The target is holo-[acyl-carrier-protein] synthase from Veillonella, possibly one domain of it: MKLGIDIIEIERIQKAIERNNAFIERVYTPTEVSYCKGKGKHQYESFAGLYAAKEAFLKALGTGMRYGSWQEIQIDHDELGAPYITISGVFKNIFEQAGYSDVQVSISHCQNIAMAQVILSK

The starting binder is an antibody Fv: VH: EVQLVQSGAEVKKPGESLKISCKGSGYTFTDFITGWVRQMPGKGLEWMGIILSAISAIRYSPSFQGQVTISADKSITTAYLQWSSLKASDTAMYYCARTDLKELKYGFDLWGQGTLVTVSS VL: DIVMTQTPLSSPVTLGQPASISCRSSQSLLTAIDVNVLSWLQQRPGQPPRLLIYEASKRDSGVPDRFSGSGAGTDFTLKISRVEAEDVGVYYCMQSRMYPYTFGGGTKVEIK

Computed backbone of the complex, before any changes:
């Protein structure tokens, strides 16, 4: 099993979104944007949580941002609201080539920070 | 006082087991990642791995995977590094260090004093 | 693994003169939010390492302002504007962008 962990200040994500309209389009899928904006005043906590989850996934996989893009790592939510990861493109190929078959994610936050952890298993 | 206090120096023979400790004080232990770093005599620093004690999640460096065991006991705010069978090449200084999950410095902002492990016949 | 290459290996300096240490990574340490995940550590003789600089350029609490970090992506520099006797030791860069965390080989700063 391979663990990845990431933490991020929610304010850093809020400033990135406010400063650069292209940031949202580069990092988040349309599905993720709809999900986060649907949280209203809590949207930045959600954006930060999803960003941390994508970073934790990259740390667990061990490749960094090479030829893939952020949208290849989509955070979805099941019927109970629990997050899960849908992988596509270059990162899916790397994930499968490394022999992984499962990915688990958890996301939490407090007033200031979001944290995510990802576990890859075979 | 915020500190990491490690167990004392060890002199061991090859084949013996060893468990060294790192006690965190003055902070909420479960809010931090605790890591272990080896420094062989006269050499640089080598990252061995980390533990997030809140959930017992561990990541090893590939060079140390299967060579050591990293663990923690939250109830006494202590991280451990353990060998089942020491080798002479394990002779080194071992540091524990922490990373703050809340202030997000991304570096090891506090270090223990080190534990010297000497393995010789 | 991200390889961290540090130069010079040794930096003998005259008291009060500047020192400059270079660190290069084999991969970018930059995140999408413009954070460079690069730290500088100081290890004085006989002591554990101490955090000096985090995020490439931010001084940790209690670190004198004669220490400064700069750089981005793959190229980073630590500068000591006026070296003092207490600055003798070995300096390491460290990346924590990706596992395994990796260190530069170290630069020994000493007074000549």
């Amino acid at each position: 099993m391979k663990l990845g962990i990431d933490i991020i200040e929610i304010e850093r994500i809020q400033k990135a979104i406010e400063r650069n309209n292209a940031f949202i389009e580069r990092v988040y899928t349309p599905t993720e944007v709809s999900y986060c904006k649907g949280k209203g005043k809590h949207q930045y906590e959600s954006f930060a949580g999803l960003y941390a989850a994508k970073e934790a996934f990259l740390k667990a996989l061990g490749t960094g941002m090479r030829y893939g893009s952020w949208q290849e790592i989509q955070i979805d939510h099941d019927e109970l609201g629990a997050p899960y990861i849908t992988i596509s493109g270059v990162f899916k190929n790397i994930f499968e080539q490394a022999g992984y078959s499962d990915v688990q994610v958890s996301i939490s936050h407090c007033q200031n920070i979001a944290m995510a952890q990802v576990i890859l298993s075979k | 006082e915020v500190q990491l206090v490690q167990s004392g120096a060890e002199v061991k023979k090859p084949g013996e087991s060893l468990k060294i400790s790192c006690k965190g004080s003055g902070y909420t232990f479960t809010d931090f990642i605790t890591g272990w770093v080896r420094q062989m005599p006269g050499k640089g620093l080598e990252w061995m791995g980390i533990i997030l004690s809140a959930i017992s999640a561990i990541r090893y460096s590939p060079s140390f995977q299967g060579q050591v065991t990293i663990s923690a006991d939250k109830s006494i705010t202590t991280a451990y590094l353990q060998w089942s069978s020491l080798k002479a090449s394990d002779t080194a200084m071992y540091y524990c260090a922490r990373t703050d999950l809340k202030e997000l410095k991304y570096g090891f902002d506090l270090w223990g004093q080190g534990t010297l492990v000497t393995v010789s016949s | 693994d991200i390889v961290m290459t540090q130069t010079p290996l040794s930096s003998p300096v005259t008291l009060g003169q500047p020192a400059s240490i270079s660190c290069r990574s084999s991969q970018s340490l930059l995140t999408a939010i413009d954070v460079n995940v690069l730290s500088w550590l100081q290890q004085r003789p006989g002591q554990p390492p101490r955090l000096l600089i985090y995020e490439a350029s931010k001084r940790d609490s209690g670190v004198p302002d004669r220490f400064s970090g700069s750089g981005a992506g793959t190229d980073f520099t630590l500068k000591i504007s006026r070296v003092e006797a207490e600055d003798v030791g070995v300096y390491y860069c460290m990346q924590s962008r990706m596992y395994p965390y990796t260190f530069g080989g170290g630069t020994k700063v000493e007074i000549k």

Numbering is sequential along each chain. Binder residues are prefixed HC (heavy chain) or LC (light chain), and unprefixed residues belong to the target. All structures and outcomes here are computational predictions rather than experimental measurements.

The site has two parts. The heavy chain lies against strands presenting the hydrophobic L3, I5, I7 and I113. The light chain covers a largely helical surface, where the aromatic F23, Y51 and W70 accompany charged side chains. Two salt bridges cross the starting interface, from LC E55 to R12 and from LC R97 to the target's own E55. Each variant is built on and compared with the reference, the best design so far.

## Variant 1: LC A32F

LC A32F is disfavored by the calculation. The alanine, in CDR-L1, rests against Y51 and W70, whereas the variant cannot be placed reliably on the target. Despite the aromatic surroundings, there is probably too little room for another ring.

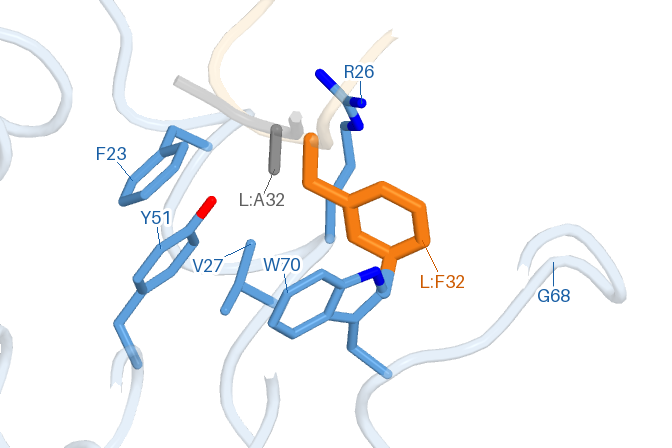
LC A32F beside Y51 and W70, with the old side chain in gray, the new one in orange and target residues in blue. Dashes in these pictures mark polar contacts in a single prediction; the description keeps to bonds found in a majority of the models.

## Variant 2: HC I55M

HC I55M is predicted to strengthen binding and enters the reference. Isoleucine at this CDR-H2 position touches Q117, while methionine reaches both Q117 and M115, plausibly because its longer, flexible chain can lie along the strand. Elsewhere, the LC A32 backbone gains a hydrogen bond to R26.

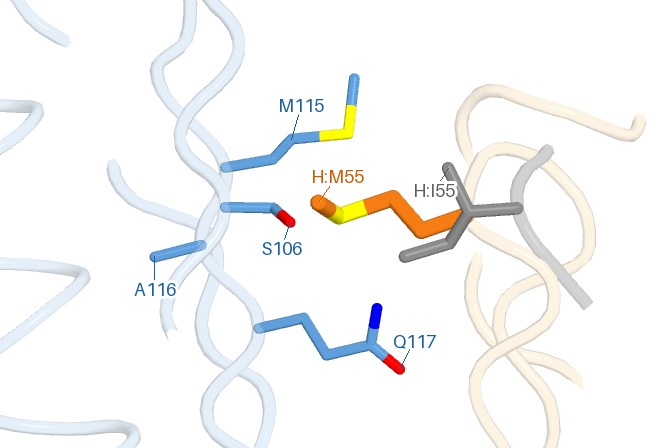
HC I55M near M115 and Q117, with the old binder superimposed on the new pose.

## Variant 3: HC K102R and LC A32Q

With HC K102R and LC A32Q, predicted binding is greatly reduced. The CDR-H3 lysine only grazes E9 and I113, while the alanine engages R26, Y51 and W70. The variant yields no dependable model. Crowding at LC position 32 would agree with variant 1, but the arginine may also contribute.

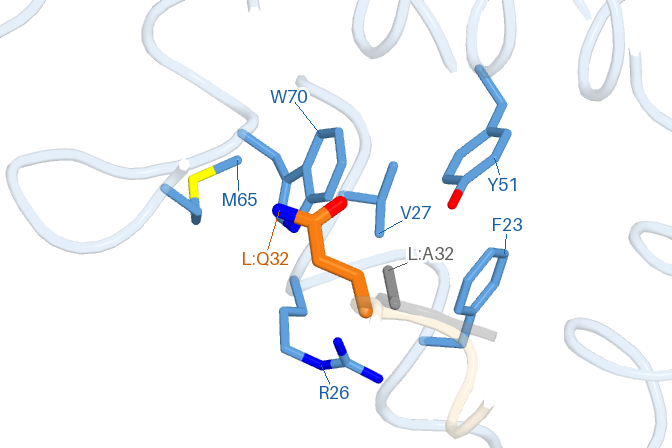
LC A32Q near R26, Y51 and W70, with the variant superimposed on the earlier pose.

## Variant 4: HC T99I and LC Y99T

The pairing of HC T99I and LC Y99T is far inferior by the score. HC T99 has no persistent target contact, but LC Y99, in CDR-L3, hydrogen-bonds to the I5 backbone and leans on K59. Threonine is probably too short to do the same, although the variant's pose is uncertain and neither substitution is isolated.

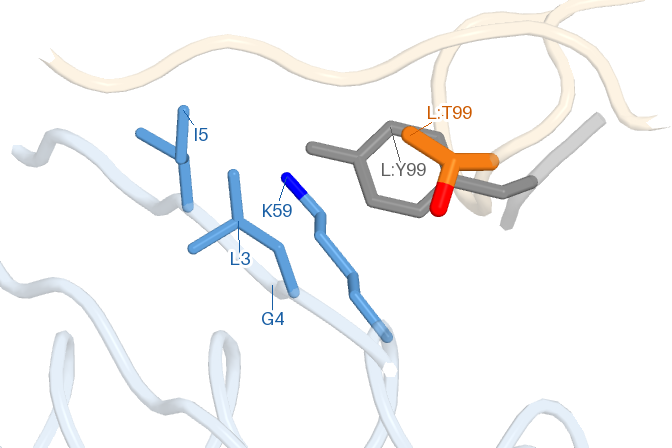
LC Y99T with L3, G4, I5 and K59.

## Variant 5: HC K102V and HC L104Q

HC K102V with HC L104Q leaves predicted binding essentially unchanged, and the reference stands. Within CDR-H3, valine meets I7 in place of lysine's marginal contacts, and glutamine exchanges leucine's packing on E9 for a hydrogen bond to D6. HC A57 loses L3, so gains and losses may cancel.

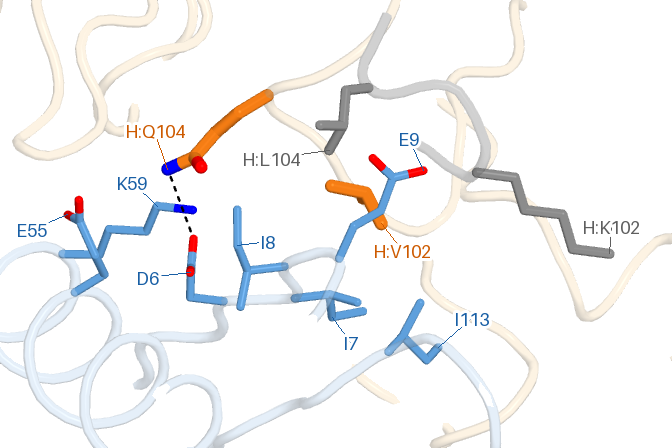
HC L104Q and HC K102V near D6, I7 and E9, with the old binder superimposed on the new pose.

## Variant 6: HC T34I and LC V35I

HC T34I with LC V35I is favored by the calculation, and both are carried forward. HC position 34 makes no lasting contact in either form. At LC position 35, valine merely brushes R12, whereas isoleucine, one carbon larger, packs against it. The LC A32 backbone also gains a hydrogen bond to Y51, and LC I33 reaches I13. A snugger CDR-L1 is a plausible explanation, though an indirect heavy-chain effect remains possible.

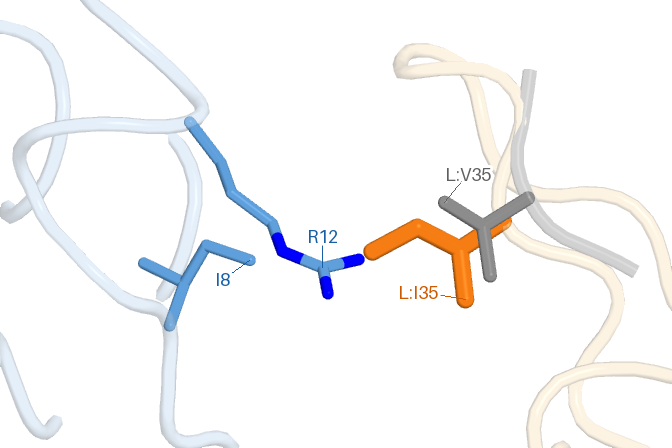
LC V35I with I8 and R12.

## Variant 7: LC E55L

LC E55L is predicted to weaken binding sharply. The CDR-L2 glutamate forms a salt bridge with R12 that leucine cannot make, and no reliable pose emerges. Because LC K58 starts out near R12, the acid may also offset repulsion between these positive charges.

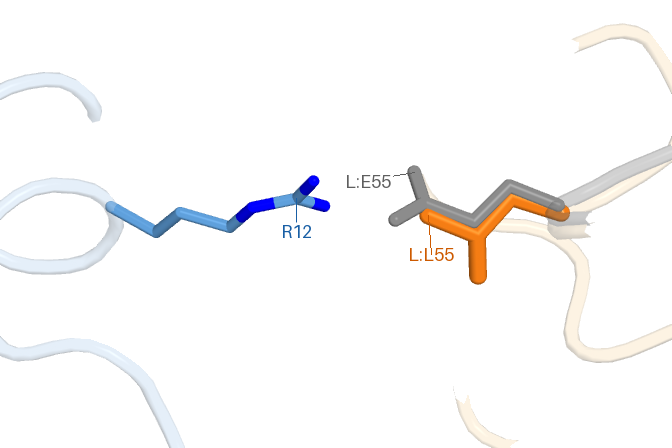
LC E55L beside R12, with the variant superimposed on the earlier pose.

## Variant 8: HC T99I and HC D100S

HC T99I combined with HC D100S is superior by the score and becomes the reference. Neither CDR-H3 position steadily touches the target before or after, so contacts do not explain the gain. HC T99I, also present in variant 4, is evidently acceptable in this setting.

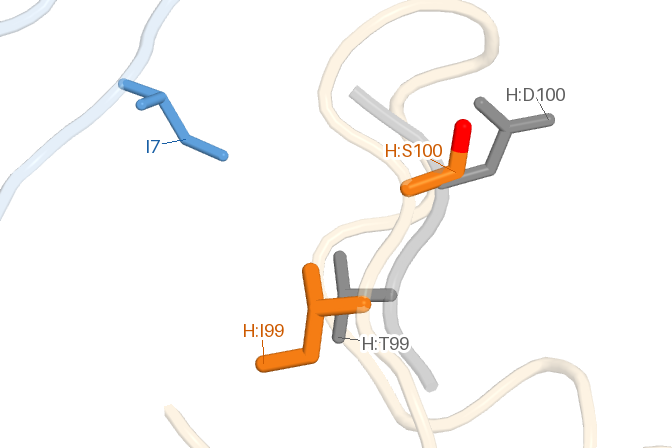
HC T99I and HC D100S with I7.

## Variant 9: LC E55D and LC M98N

With LC E55D and LC M98N, predicted binding is reduced. Aspartate preserves the bridge to R12. Methionine lies across K59, G62 and G64, however, while asparagine scarcely reaches K59, and LC I33 loses I13. Poorer coverage of the glycine-containing loop is a likely cause, though the shorter acid may share responsibility.

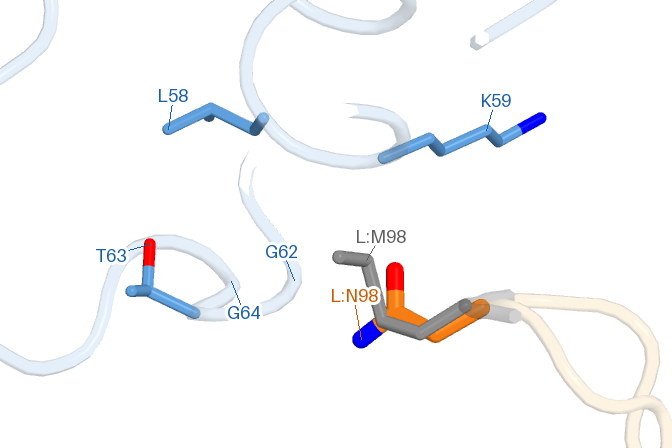
LC M98N near K59, G62 and G64.

## Variant 10: LC T31N and LC V37F

LC T31N and LC V37F together improve predicted binding and join the reference. Threonine only skims Y51 and target E55, whereas the asparagine amide hydrogen-bonds to Y51. LC position 37 has no stable target contact either way, so any effect is probably indirect. HC Y106 gains a hydrogen bond to E9, although the similarly charged LC E55 also comes close to E9. The new bonds may outweigh that repulsion, but neither substitution can be credited alone.

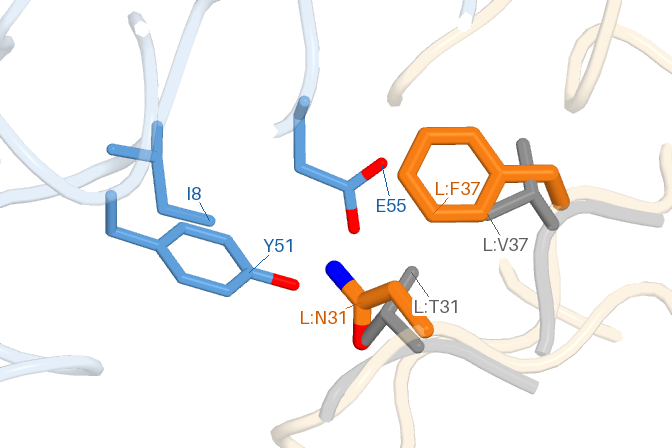
LC T31N and LC V37F with target residues I8, Y51 and E55.

## Variant 11: LC S96T

LC S96T is neutral by the score and is not retained. Neither serine nor threonine engages the target from this CDR-L3 position. HC I33 gains packing against I7, without evident benefit.

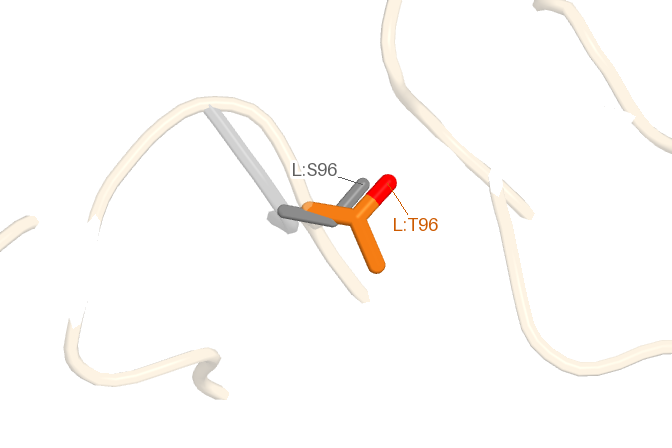
LC S96T, with no target residue near enough to be drawn.

## Variant 12: HC E103N

HC E103N leaves predicted binding about the same, so the glutamate stays. Neither side chain holds a target contact. The bond from HC Y106 to E9 disappears along with the close approach of LC E55 to E9, and these changes may compensate for each other.

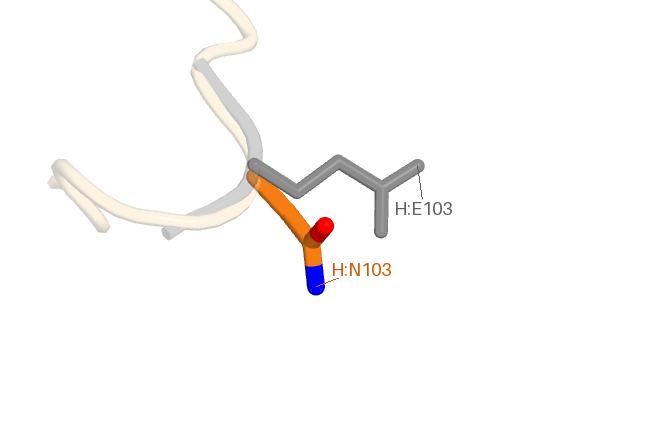
HC E103N, with no target residue within drawing distance.

## Variant 13: LC R97N

LC R97N is strongly disfavored by the calculation. The CDR-L3 arginine pairs with target E55, whereas the short, neutral asparagine only grazes K59. HC Y106 loses I8 and E9, and LC A32 loses its bond to Y51, although HC I33 gains packing against I7. Such widespread effects from one substitution suggest that the salt bridge helps position both chains.

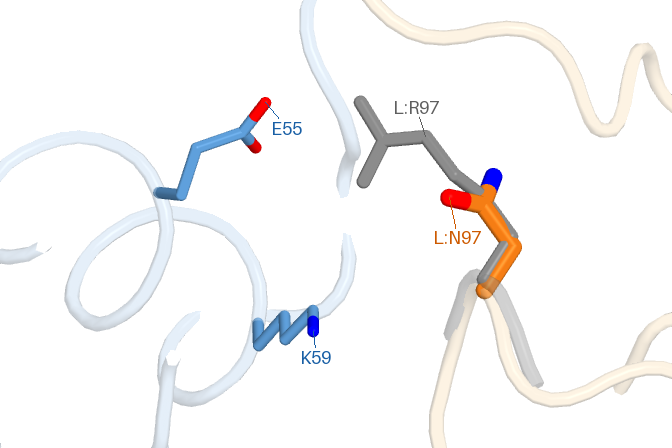
LC R97N with target residues E55 and K59.

## Variant 14: LC I35E and LC Y99W

LC I35E with LC Y99W is predicted to weaken binding greatly. Glutamate keeps isoleucine's packing on R12 and adds a salt bridge. Tryptophan settles on G4 and I5, giving up tyrosine's bond to the I5 backbone and its K59 contact. HC Y106 trades I8 and E9 for a bond to the I7 backbone, and HC A57 loses L3. The bulkier ring may displace the interface, or the extra acid may be costly to bury; an added salt bridge evidently guarantees no gain.

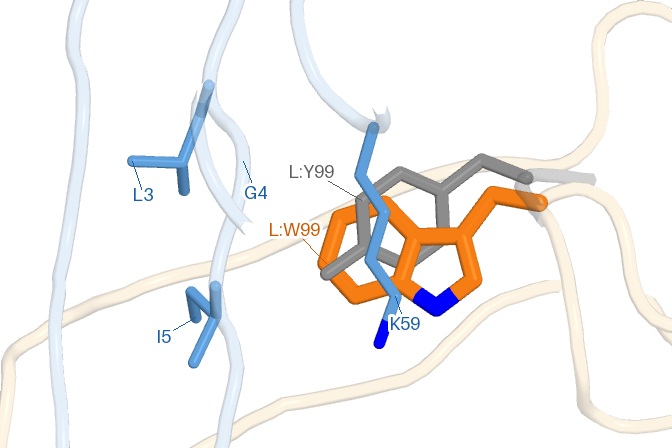
LC Y99W with L3, G4, I5 and K59.

## Variant 15: HC A57Y and LC Y99S

The variant bearing HC A57Y and LC Y99S is inferior by the score. The new CDR-H2 tyrosine touches I5 and Q117 instead of alanine's L3, while serine abandons the light-chain tyrosine's contacts with I5 and K59. HC L52 loses I5, and one pairing of like charges (HC R59 with K2) gives way to another (LC R97 with K59). Either substitution could be responsible.

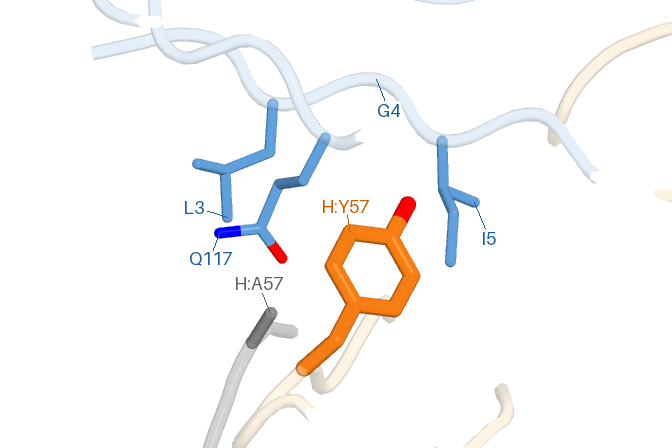
HC A57Y with L3, G4, I5 and Q117.

## Variant 16: HC I33V and LC Y99T

With HC I33V and LC Y99T, predicted binding is effectively unchanged, and neither is adopted. HC position 33 remains in glancing contact with I7. Threonine forfeits the tyrosine's contacts with I5 and K59, and CDR-H2 changes partners: HC L52 loses I5, HC A57 moves from L3 to Q117, HC A54 meets M115, and the HC M55 backbone bonds to Q117. These gains may compensate. Loss of the tyrosine is thus tolerable here, which cautions against blaming it alone for variant 4.

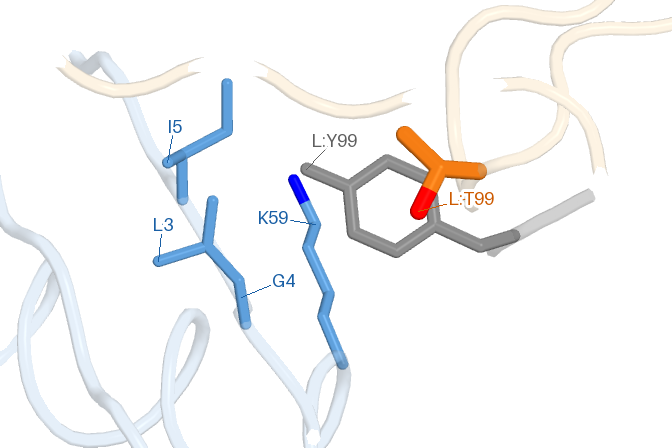
LC Y99T alongside L3, G4, I5 and K59.

## Variant 17: HC L52E and LC I33L

HC L52E with LC I33L is heavily disfavored by the calculation. Glutamate retains leucine's contact with I5 but loses M115. At LC position 33, leucine keeps I8, I13 and F23 but exchanges R12 and A16 for Y51. HC Y106 gives up its E9 bond and engages I7, while LC Y99 loses its bond to I5. A charge against a hydrophobic strand is probably costly, though the altered branching in CDR-L1 may matter too.

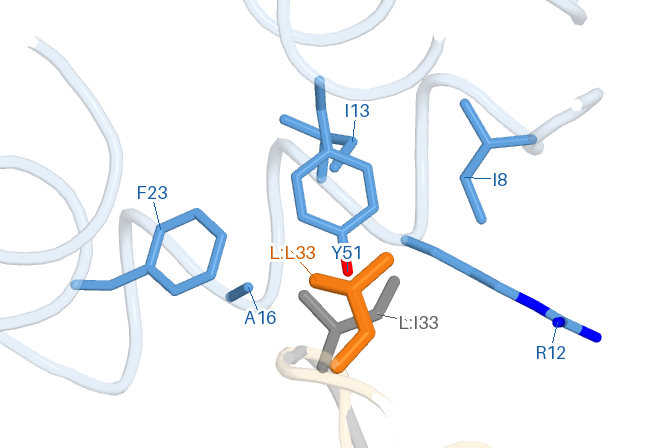
LC I33L among I8, R12, I13, A16, F23 and Y51.

## The resulting design

The best design overall is variant 10: VH: EVQLVQSGAEVKKPGESLKISCKGSGYTFTDFIIGWVRQMPGKGLEWMGIILSAMSAIRYSPSFQGQVTISADKSITTAYLQWSSLKASDTAMYYCARISLKELKYGFDLWGQGTLVTVSS VL: DIVMTQTPLSSPVTLGQPASISCRSSQSLLNAIDINFLSWLQQRPGQPPRLLIYEASKRDSGVPDRFSGSGAGTDFTLKISRVEAEDVGVYYCMQSRMYPYTFGGGTKVEIK

It carries HC T34I, HC I55M, HC T99I, HC D100S, LC T31N, LC V35I and LC V37F. It is far superior to the start by the score, and its interface is modelled with confidence.

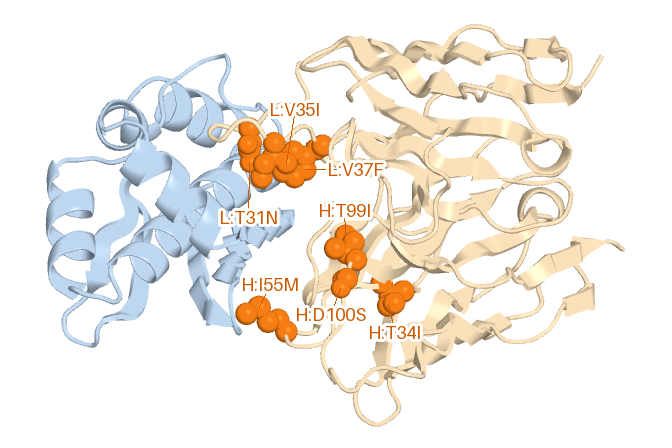
The final complex, with the target in pale blue, the binder in pale orange and side chains that differ from the start as orange spheres.

The predictions most clearly favor complementary charges on the helical surface: an acid at LC position 55 facing R12, and arginine at LC position 97 facing target E55. Around them they favor a close-fitting CDR-L1, with small LC A32 against Y51 and W70. Paired substitutions give less direct support for polar LC N31 bonding to Y51, branched hydrophobic LC I33 and LC I35 around R12, and flexible LC M98 over K59 and G62. LC Y99 suits the I5 backbone but is replaceable in at least one context.

On the strands, the predictions favor hydrophobic reach at HC position 55, where methionine surpasses isoleucine, within a largely nonpolar face that includes HC L52, HC A57, HC L101, HC L104 and HC Y106. They argue against removing either salt bridge or adding bulk at LC position 32 and, more tentatively, against a charge at HC position 52 or a short polar side chain at LC position 98.